The target is an acetyltransferase from Sporolactobacillus: MKQVEIISGGPELLDIVEPLWAKLNEYHKKRSTHFSHKFEQLTFEKRKQNLLKEACDVTINLIVDQTNNAYVGYCICTVNKEKQGEIDSLFIENEYRKYGLGAELINRSITWLENYQAQTIVIGVSEGNEHALDFYQKFGFYKRRYILERE

The starting nanobody, numbered sequentially along its chain: QVQLVESGGGLVQPGGSLRLSCAASGFTSNIRTMAWFRQAPGKEREGVSWLPFVNGITTYVDSVKDRFTISRHNANNTVYLQMNMLKPEDTAIYYCAALVSFGRGGSSVFYFYWGQGTQVTVSS

This is the structural model for those sequences.
């Protein structure tokens, strides 16, 4: 029987996220056809600095495996001064996927943003990760615009 | 504790149909999601279908999409898997699973419960 806990906190949890973020970043690097070099150059320290500079508030949900105290998933959620909410990133280890924990993380993030009275809630989807669009649509996210970058 | 009991497995010819049932008992008010998994001989257990109780929006692994349907009978905490257009590669032990939460304050502890499984064999 798997036993996990979801714990919540603020920016003090960012350093715990780093190893899981690195796995997510590597996944994106491998799936990007045109922009893998951007993921190769990205460091968690630079991402953390940009996130804290722009965000008014941050919540982080962590999944902890209770049997070995390992961190096995996370979701970072931010809101800026214009009350624009973002689900910044979400990752769950392969062995912990398909148990409904992704839905739990998304629902917690949406609840947090609604309680914050966010005017909008967005998720960025990287080139190469388009299969995630079907999953997010189930929570009411729809494609609004495309941003194209010249290589 | 949550107990899960599957039924409805059996032998069927390719193209046929089966309906699996999973009855949940115990602390059923804490169930967040019910799901079906399967394990074919010599393979790892894989997820098949999920039904979150919060929004009821079902998901499926690609190999069964449009052939299998997960559904719920609210009155008796029973979840079903309707399996249509069965193929030999659907042969497996099918397990019911439940994600169950307990918690107070800002923290929740989640448990995954498994049924004992029911055999589905698709053979010509």
């Amino acid at each position: 029987m798997k036993q996990v806990e979801i714990i919540s906190g603020g920016p003090e949890l960012l350093d715990i996220v780093e190893p899981l973020w690195a796995k997510l970043n590597e996944y994106h690097k491998k799936r990007s056809t045109h922009f893998s070099h951007k993921f190769e150059q990205l460091t968690f320290e630079k991402r953390k600095q940009n996130l804290l500079k722009e965000a008014c508030d941050v919540t982080i949900n962590l999944i902890v495996d209770q049997t070995n105290n390992a961190y096995v998933g996370y979701c970072i959620c931010t809101v800026n001064k214009e009350k624009q909410g973002e689900i910044d990133s979400l990752f769950i280890e392969n062995e912990y996927r398909k148990y409904g924990l992704g839905a739990e993380l998304i629902n917690r993030s949406i609840t947090w943003l609604e309680n914050y009275q966010a005017q909008t809630i967005v998720i960025g989807v990287s080139e190469g990760n388009e299969h995630a669009l079907d999953f997010y649509q189930k929570f009411g996210f729809y494609k609004r615009r495309y941003i194209l970058e010249r290589e | 504790q949550v107990q899960l009991v599957e039924s409805g497995g059996g032998l069927v010819q390719p193209g046929g149909s089966l309906r699996l049932s999973c009855a949940a008992s115990g602390f059923t008010s804490n169930i967040r999601t019910m799901a079906w998994f399967r394990q074919a001989p010599g393979k790892e257990r894989e997820g098949v279908s999920w039904l979150p109780f919060v929004n009821g929006i079902t998901t499926y692994v690609d190999s069964v999409k449009d052939r299998f349907t997960i559904s719920r009978h609210n009155a008796n905490n029973t979840v079903y898997l309707q399996m249509n257009m069965l193929k030999p590669e659907d042969t497996a032990i099918y397990y019911c699973a439940a994600l169950v939460s307990f918690g107070r304050g800002g923290s929740s502890v989640f448990y995954f419960y498994w049924g004992q499984g029911t055999q589905v064999t698709v053979s010509s």

All structures and effects on binding described here came from a structure prediction model, and none from a laboratory measurement.

## Position 99

The first mutant had phenylalanine in place of Leu99, in the nanobody's CDR3, and was predicted to bind worse. The leucine had rested against the target's Gly100 and Leu101, whereas the mutant could not be placed with confidence. A rigid ring may have fitted poorly so close to the target's backbone. The starting design remained the template, the best design so far and the basis for the next edit.

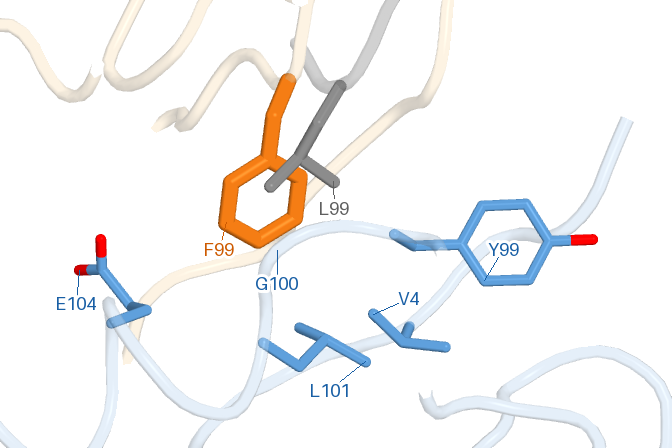
Phenylalanine in place of Leu99 near the target's Gly100 and Leu101, with the old side chain gray, the new one orange and target residues blue. Throughout, dashed lines are the polar contacts of just the one model drawn; the text goes by what most predictions agree on, which may be fewer bonds.

## Position 110

With histidine in place of Phe110, also in CDR3, predicted binding was weaker. The phenylalanine had packed against the target's Val4, Ile6 and Glu104, while its backbone hydrogen-bonded to that of Val4. The model found no reliable pose for the mutant. A smaller, more polar ring was probably a poorer cover for this largely greasy patch.

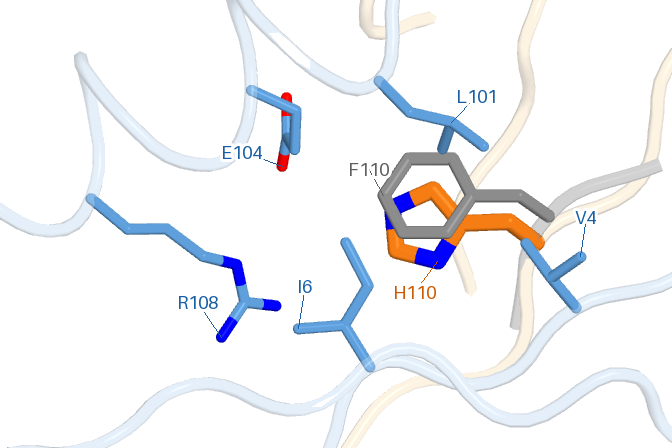
Histidine in place of Phe110, with the target's Val4, Ile6 and Glu104.

## Positions 33, 55, 107 and 110

This mutant combined serine in place of Thr33, threonine in place of Asn55, alanine in place of Ser107 and leucine in place of Phe110. The calculation disfavored it and left its pose uncertain. In the template, Thr33 in CDR1 and Asn55 in CDR2 had only grazed the target. The CDR3 edits removed more: the hydroxyl that bonded to the target's Glu5 and the ring that lay on its Val4 and Ile6. Either loss could have mattered.

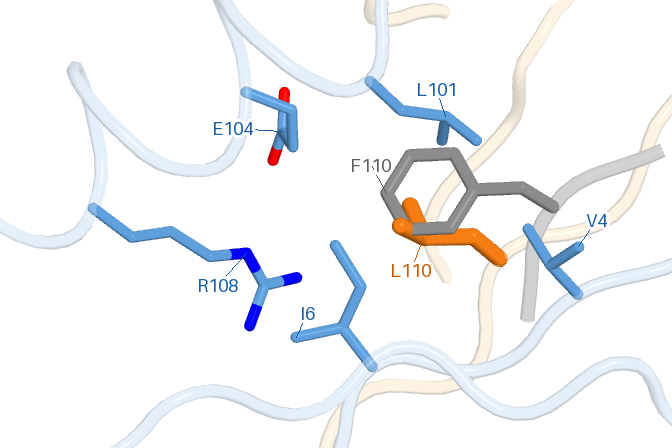
Leucine in place of Phe110, beside the target's Val4, Ile6 and Glu104.

## Positions 57, 58, 108 and 112

Next came leucine in place of Ile57, serine in place of Thr58, proline in place of Ser108 and alanine in place of Phe112. The mutant ranked lower, with no dependable pose. Ile57 and Thr58 in CDR2 had met the target's Lys138, and Phe112 in CDR3 had leaned on its Tyr99. Ser108 had hydrogen-bonded to the target's Arg108 and paired backbones with its Ile6. Proline lacks both a hydroxyl and a backbone NH, making it one suspect among several.

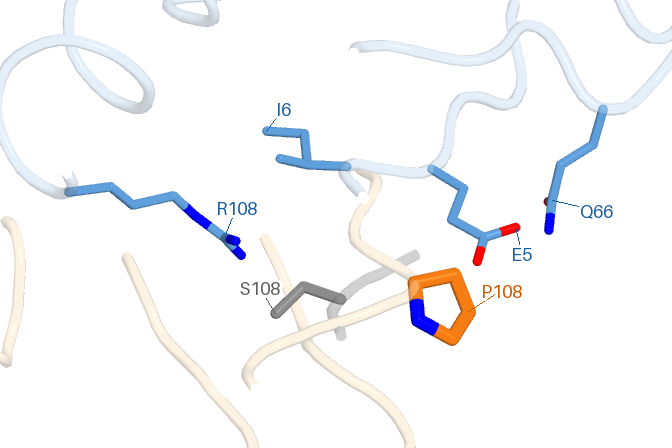
Proline in place of Ser108, near the target's Ile6 and Arg108.

## Positions 32 and 108

Tyrosine in place of Arg32, together with proline in place of Ser108, made the nanobody less likely to bind, by the model. Arg32 in CDR1 had formed a salt bridge with the target's Glu104, which a neutral tyrosine cannot do, and proline again threatened the pairing with the target's Ile6. No trustworthy pose emerged, and the two effects could not be separated.

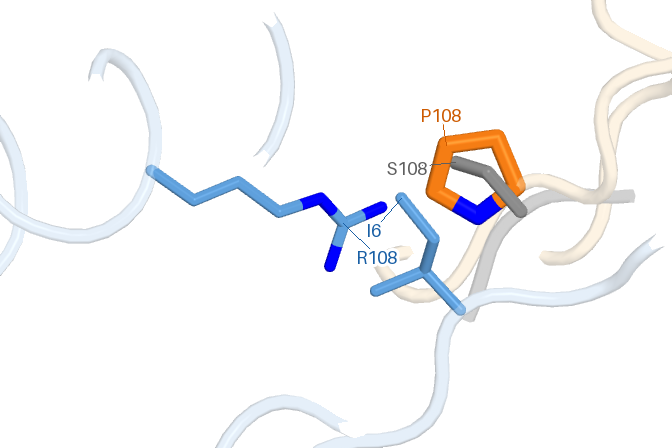
Proline in place of Ser108, overlaid on the earlier pose beside the target's Ile6 and Arg108.

## Positions 99, 106, 107 and 111

A mutant with isoleucine in place of Leu99, serine in place of Gly106, histidine in place of Ser107 and glycine in place of Tyr111 was predicted to bind worse. Its position on the target was unresolved. Gly106 had made only glancing contact, but the edits also removed Ser107's bond to the target's Glu5 and Tyr111's packing on its Met1 and Gln3. Moving a glycine may also have changed the shapes CDR3 could adopt.

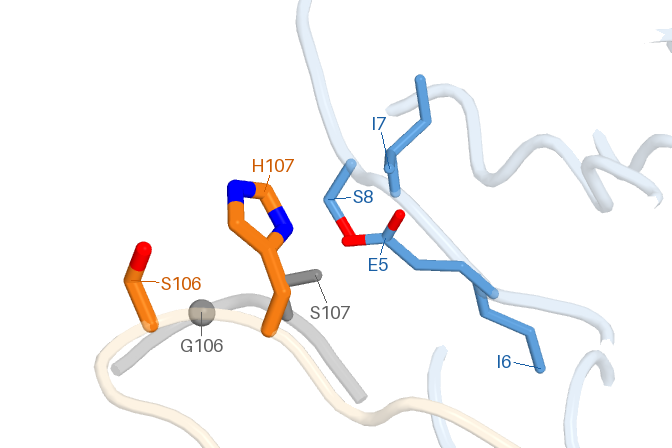
Histidine in place of Ser107 and serine in place of Gly106, along the target's Glu5, Ile6, Ile7 and Ser8.

## Position 108

Glutamate in place of Ser108 was favored by the calculation. The backbone pairing with the target's Ile6 survived, and the hydrogen bond to its Arg108 became a salt bridge. The new carboxylate also sat near the target's Glu104, a like charge, but the attraction to arginine apparently outweighed that repulsion. This mutant became the template.

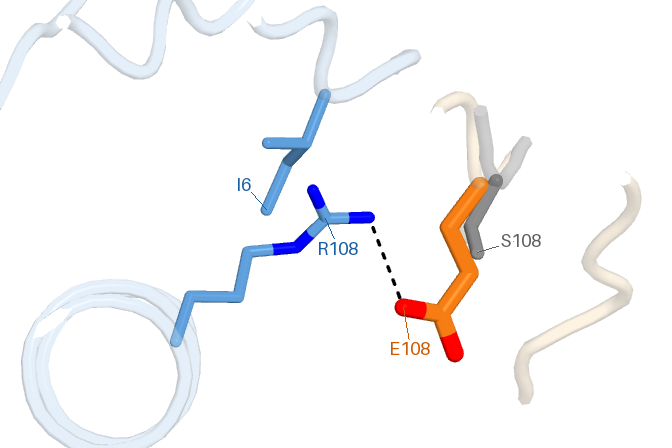
Glutamate in place of Ser108, with the target's Ile6 and Arg108.

## Positions 52, 54, 103 and 109

The next mutant carried glutamate in place of Pro52, arginine in place of Val54, proline in place of Gly103 and isoleucine in place of Val109. Predicted binding was much stronger. In CDR2, Pro52 had made no consistent contact, whereas Glu52 packed against the target's Ala103 and Phe139 and hydrogen-bonded to its Asn107. Neither Arg54 nor Pro103 touched the target steadily, though proline may have stiffened CDR3. Ile109 kept the valine's contact with the target's Gln66 but lost those with Gln3 and Glu5.

Elsewhere, the nanobody's Ile57 reached the target's Phe139, and its Arg104 formed a salt bridge with the target's Glu5. Glu52 offered the most visible explanation, but no edit was tested alone. All four entered the template.

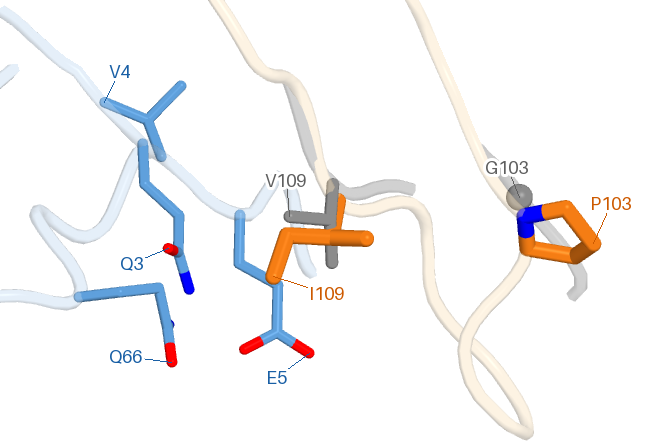
Isoleucine in place of Val109 and proline in place of Gly103, with the target's Gln3, Glu5 and Gln66.

## Positions 58, 99, 111 and 112

With valine in place of Thr58, isoleucine in place of Leu99, proline in place of Tyr111 and isoleucine in place of Phe112, the mutant ranked far lower. The pose shifted, and position 58 lost its backbone bond to the target's Lys138. Ile99 left the target's Gly100 and Leu101 and merely brushed its Tyr99. Pro111 still met the target's Gln3, but Ile112 lost the packing on Met1 and the backbone pairing with Lys2 that Phe112 made in this template. The nanobody's Arg32, Glu52 and Phe110 also shed contacts, suggesting a disturbance across the interface.

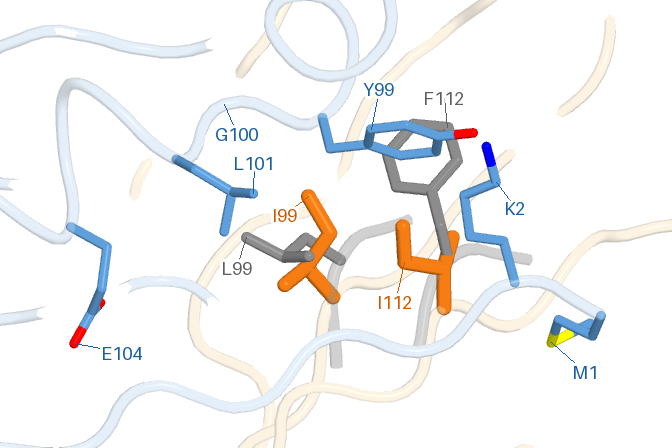
Isoleucine in place of both Phe112 and Leu99, near the target's Met1, Lys2, Tyr99, Gly100 and Leu101.

## Positions 99 and 110

Tyrosine in place of both Leu99 and Phe110 was strongly disfavored by the calculation. The model could no longer settle on a pose. The edits added a hydroxyl to the ring lying on the target's Val4 and Ile6, and again put a ring where leucine had met its Gly100 and Leu101. The earlier phenylalanine result cast suspicion on position 99, without proving it responsible.

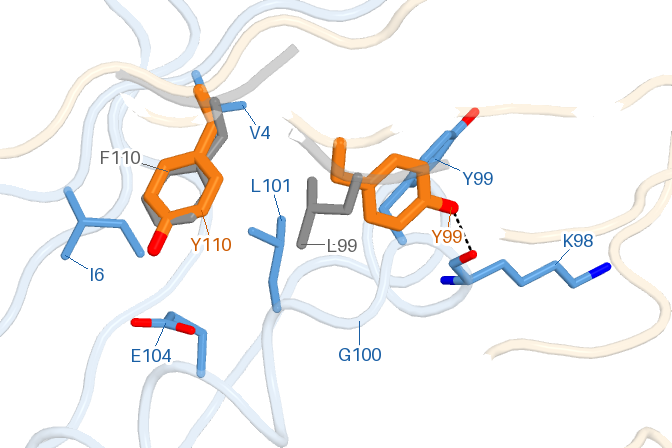
Tyrosine in place of Phe110 and Leu99, with the target's Val4, Ile6, Gly100 and Leu101.

## Position 112

Tyrosine in place of Phe112 was predicted to bind worse. Like phenylalanine, it packed against the target's Met1 and Tyr99 and paired backbones with Lys2, so the contacts did not explain the drop.

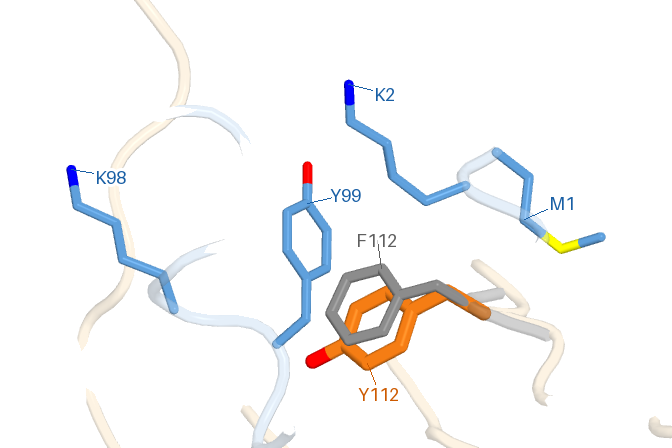
Tyrosine in place of Phe112, beside the target's Met1, Lys2 and Tyr99.

## Positions 33 and 111

Leucine in place of Thr33 and lysine in place of Tyr111 gave a mutant that was more likely to bind, by the model. Leu33 lightly touched the target's Tyr99 as well as Gly100, and Lys111 lay against its Gln3 as the tyrosine had. Some contacts disappeared, including those of the nanobody's framework Phe37 with the target's Lys98 and of Phe110 with Val4. The gain had no obvious structural explanation, but both edits were carried into the template.

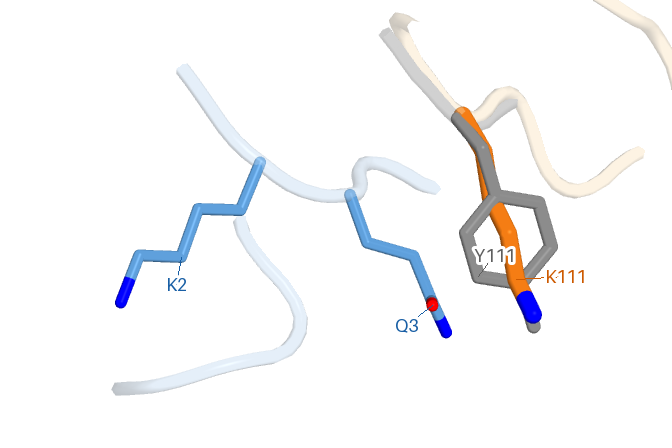
Lysine in place of Tyr111, next to the target's Lys2 and Gln3.

## Positions 99, 104, 110 and 112

This mutant had tryptophan in place of Leu99, methionine in place of Arg104, proline in place of Phe110 and glycine in place of Phe112. Predicted binding was much weaker, and no convincing pose remained. The edits crowded position 99, removed the charge that paired with the target's Glu5 and stripped away both phenylalanine rings. Proline also could not donate a backbone hydrogen bond to the target's Val4. Any of these might have been costly.

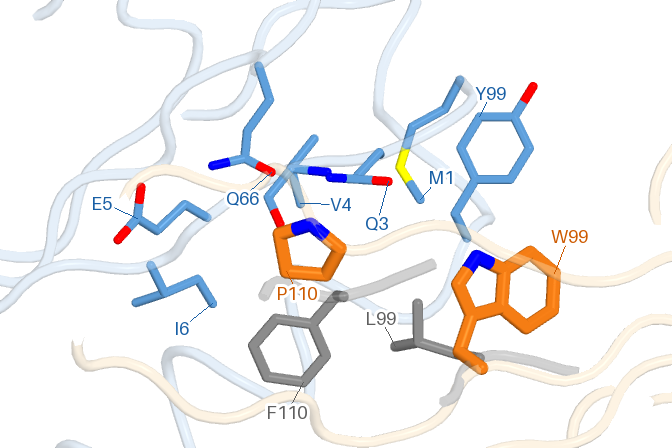
Proline in place of Phe110 and tryptophan in place of Leu99, overlaid on the earlier pose with the target's Val4, Ile6 and Tyr99.

## Position 59

Valine in place of Thr59, in CDR2, left predicted binding about the same. Both similarly shaped side chains packed against the target's Lys138, suggesting that the hydroxyl contributed little. The template kept threonine.

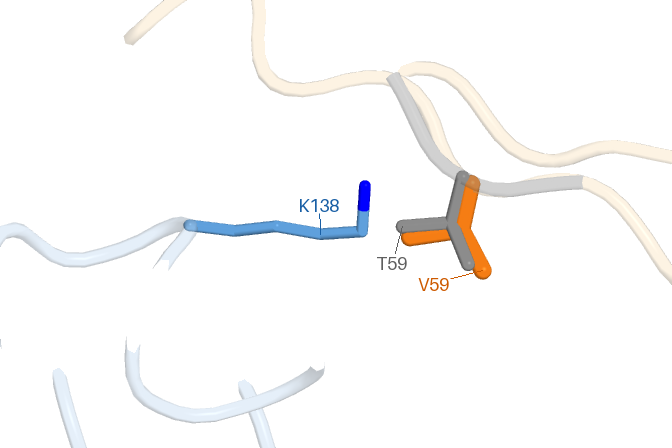
Valine in place of Thr59, against the target's Lys138.

## Position 112, aspartate

With aspartate in place of Phe112, the nanobody was predicted to bind far worse. Aspartate still touched the target's Met1 and hydrogen-bonded to the backbone of Lys2, but no longer packed on its Tyr99. The nanobody's Leu99 also lost the target's Gly100 and Leu101, and Trp50 in CDR2 lost its packing on Lys98. A small, charged side chain apparently could not support this hydrophobic cluster.

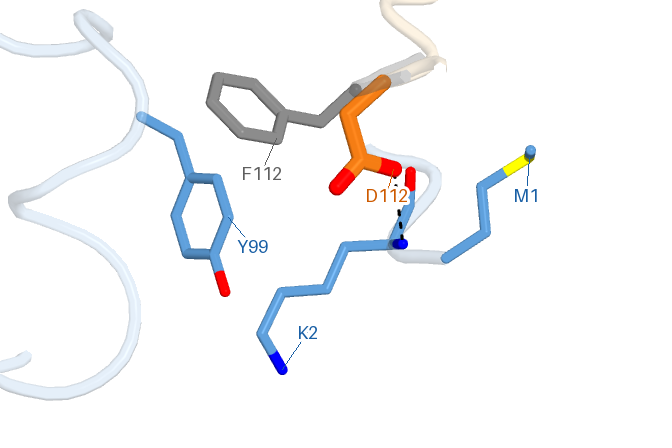
Aspartate in place of Phe112, with the target's Met1, Lys2 and Tyr99.

## Position 110, tyrosine

On its own, tyrosine in place of Phe110 ranked about level with the template and was not adopted. It preserved the backbone bond to the target's Val4 and the packing on Ile6 and Glu104, and added hydrogen bonds to the target's Glu104 and Arg108. These may only have repaid the cost of taking the hydroxyl out of water. The result also pointed toward position 99 as the trouble in the double tyrosine mutant, although the template had since changed.

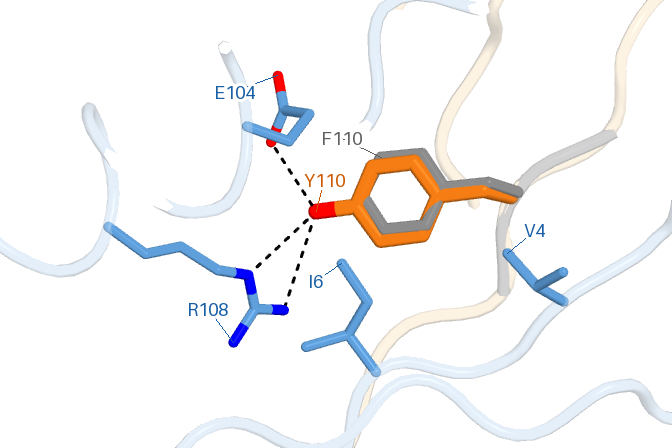
Tyrosine in place of Phe110, among the target's Val4, Ile6, Glu104 and Arg108.

## Position 112, tyrosine

Tyrosine in place of Phe112, now on the template carrying Leu33 and Lys111, made little difference to predicted binding. The ring kept its packing on the target's Met1 and Tyr99, while a hydrogen bond to that tyrosine's backbone replaced the pairing with Lys2. The nanobody's Leu33 and Phe37 gained packing as its Leu99 lost some. Tyrosine had offered no advantage on either template, and phenylalanine stayed.

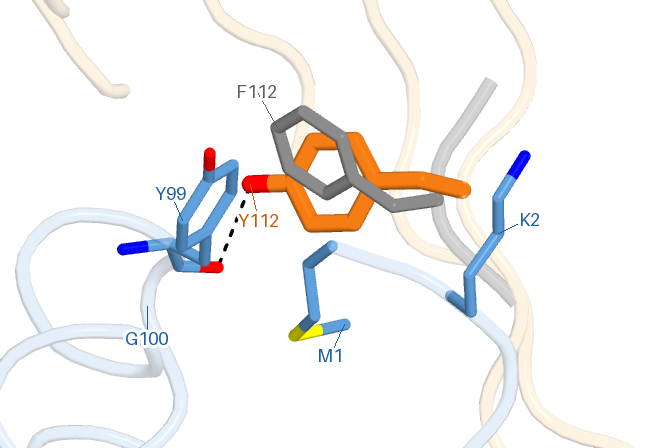
Tyrosine in place of Phe112, near the target's Met1, Lys2, Tyr99 and Gly100.

## Positions 33 and 112

Isoleucine in place of Leu33 with glycine in place of Phe112 ranked much lower. Ile33 packed against the target's Gly100, but Gly112 only skimmed its Met1 and Lys2 and lost Tyr99 altogether. As with aspartate, the nanobody's Leu99 came away from the target's Gly100 and Leu101. That echo suggested the missing ring was the main cause, though the edits were not separated.

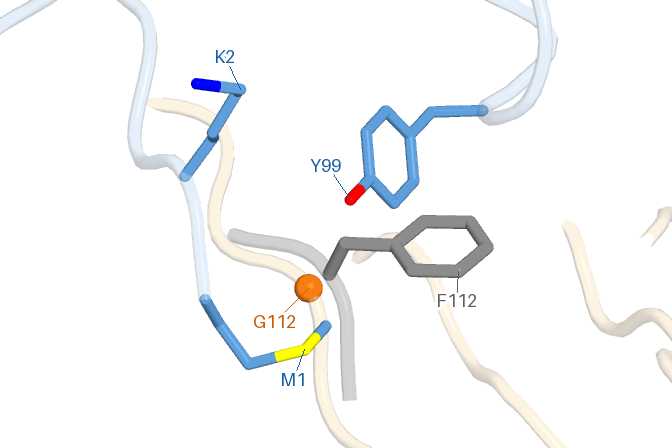
Glycine in place of Phe112, with the target's Met1, Lys2 and Tyr99.

## What this target wants

The best design was the template carrying Leu33, Glu52, Arg54, Pro103, Glu108, Ile109 and Lys111. It had a confidently modelled interface and was predicted to bind far better than the starting nanobody.

Its sequence: QVQLVESGGGLVQPGGSLRLSCAASGFTSNIRLMAWFRQAPGKEREGVSWLEFRNGITTYVDSVKDRFTISRHNANNTVYLQMNMLKPEDTAIYYCAALVSFPRGGSEIFKFYWGQGTQVTVSS

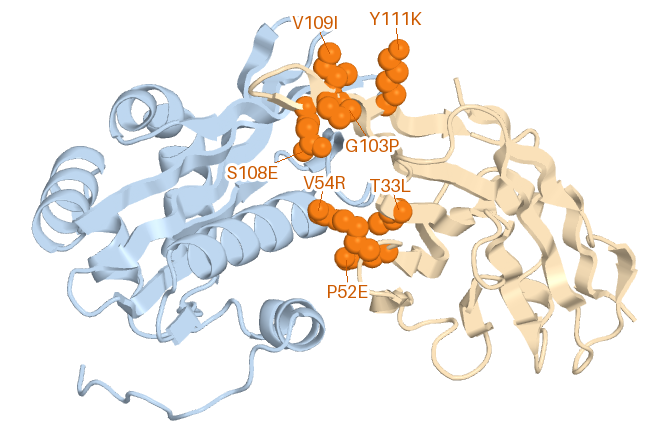
The final complex, with the target pale blue, the nanobody pale orange and the side chains that differ from the start as orange spheres.

The predictions favored a CDR3 that ran along the target's N-terminal strand, with nanobody positions 108, 110 and 112 pairing backbones with the target's Ile6, Val4 and Lys2. They favored leucine at 99, phenylalanine or tyrosine at 110, and an aromatic ring at 112, most consistently phenylalanine.

Around that core, the preferred design matched the target's charges. Glu108, the only edit to improve predicted binding alone, paired with the target's Arg108. The nanobody's Arg104 met Glu5, and its Arg32 and, in the final model, Arg54 met the target's Glu104. In CDR2, Trp50 held the target's Lys98, Glu52 reached its Asn107 and Phe139, and positions 57 to 59 lay against Lys138, with threonine or valine serving equally at 59.

The calculations argued against a ring at nanobody position 99, histidine at 110 and aspartate at 112. Small side chains at 112 and prolines at 108, 110 or 111 were also disfavored, though only ever alongside other edits.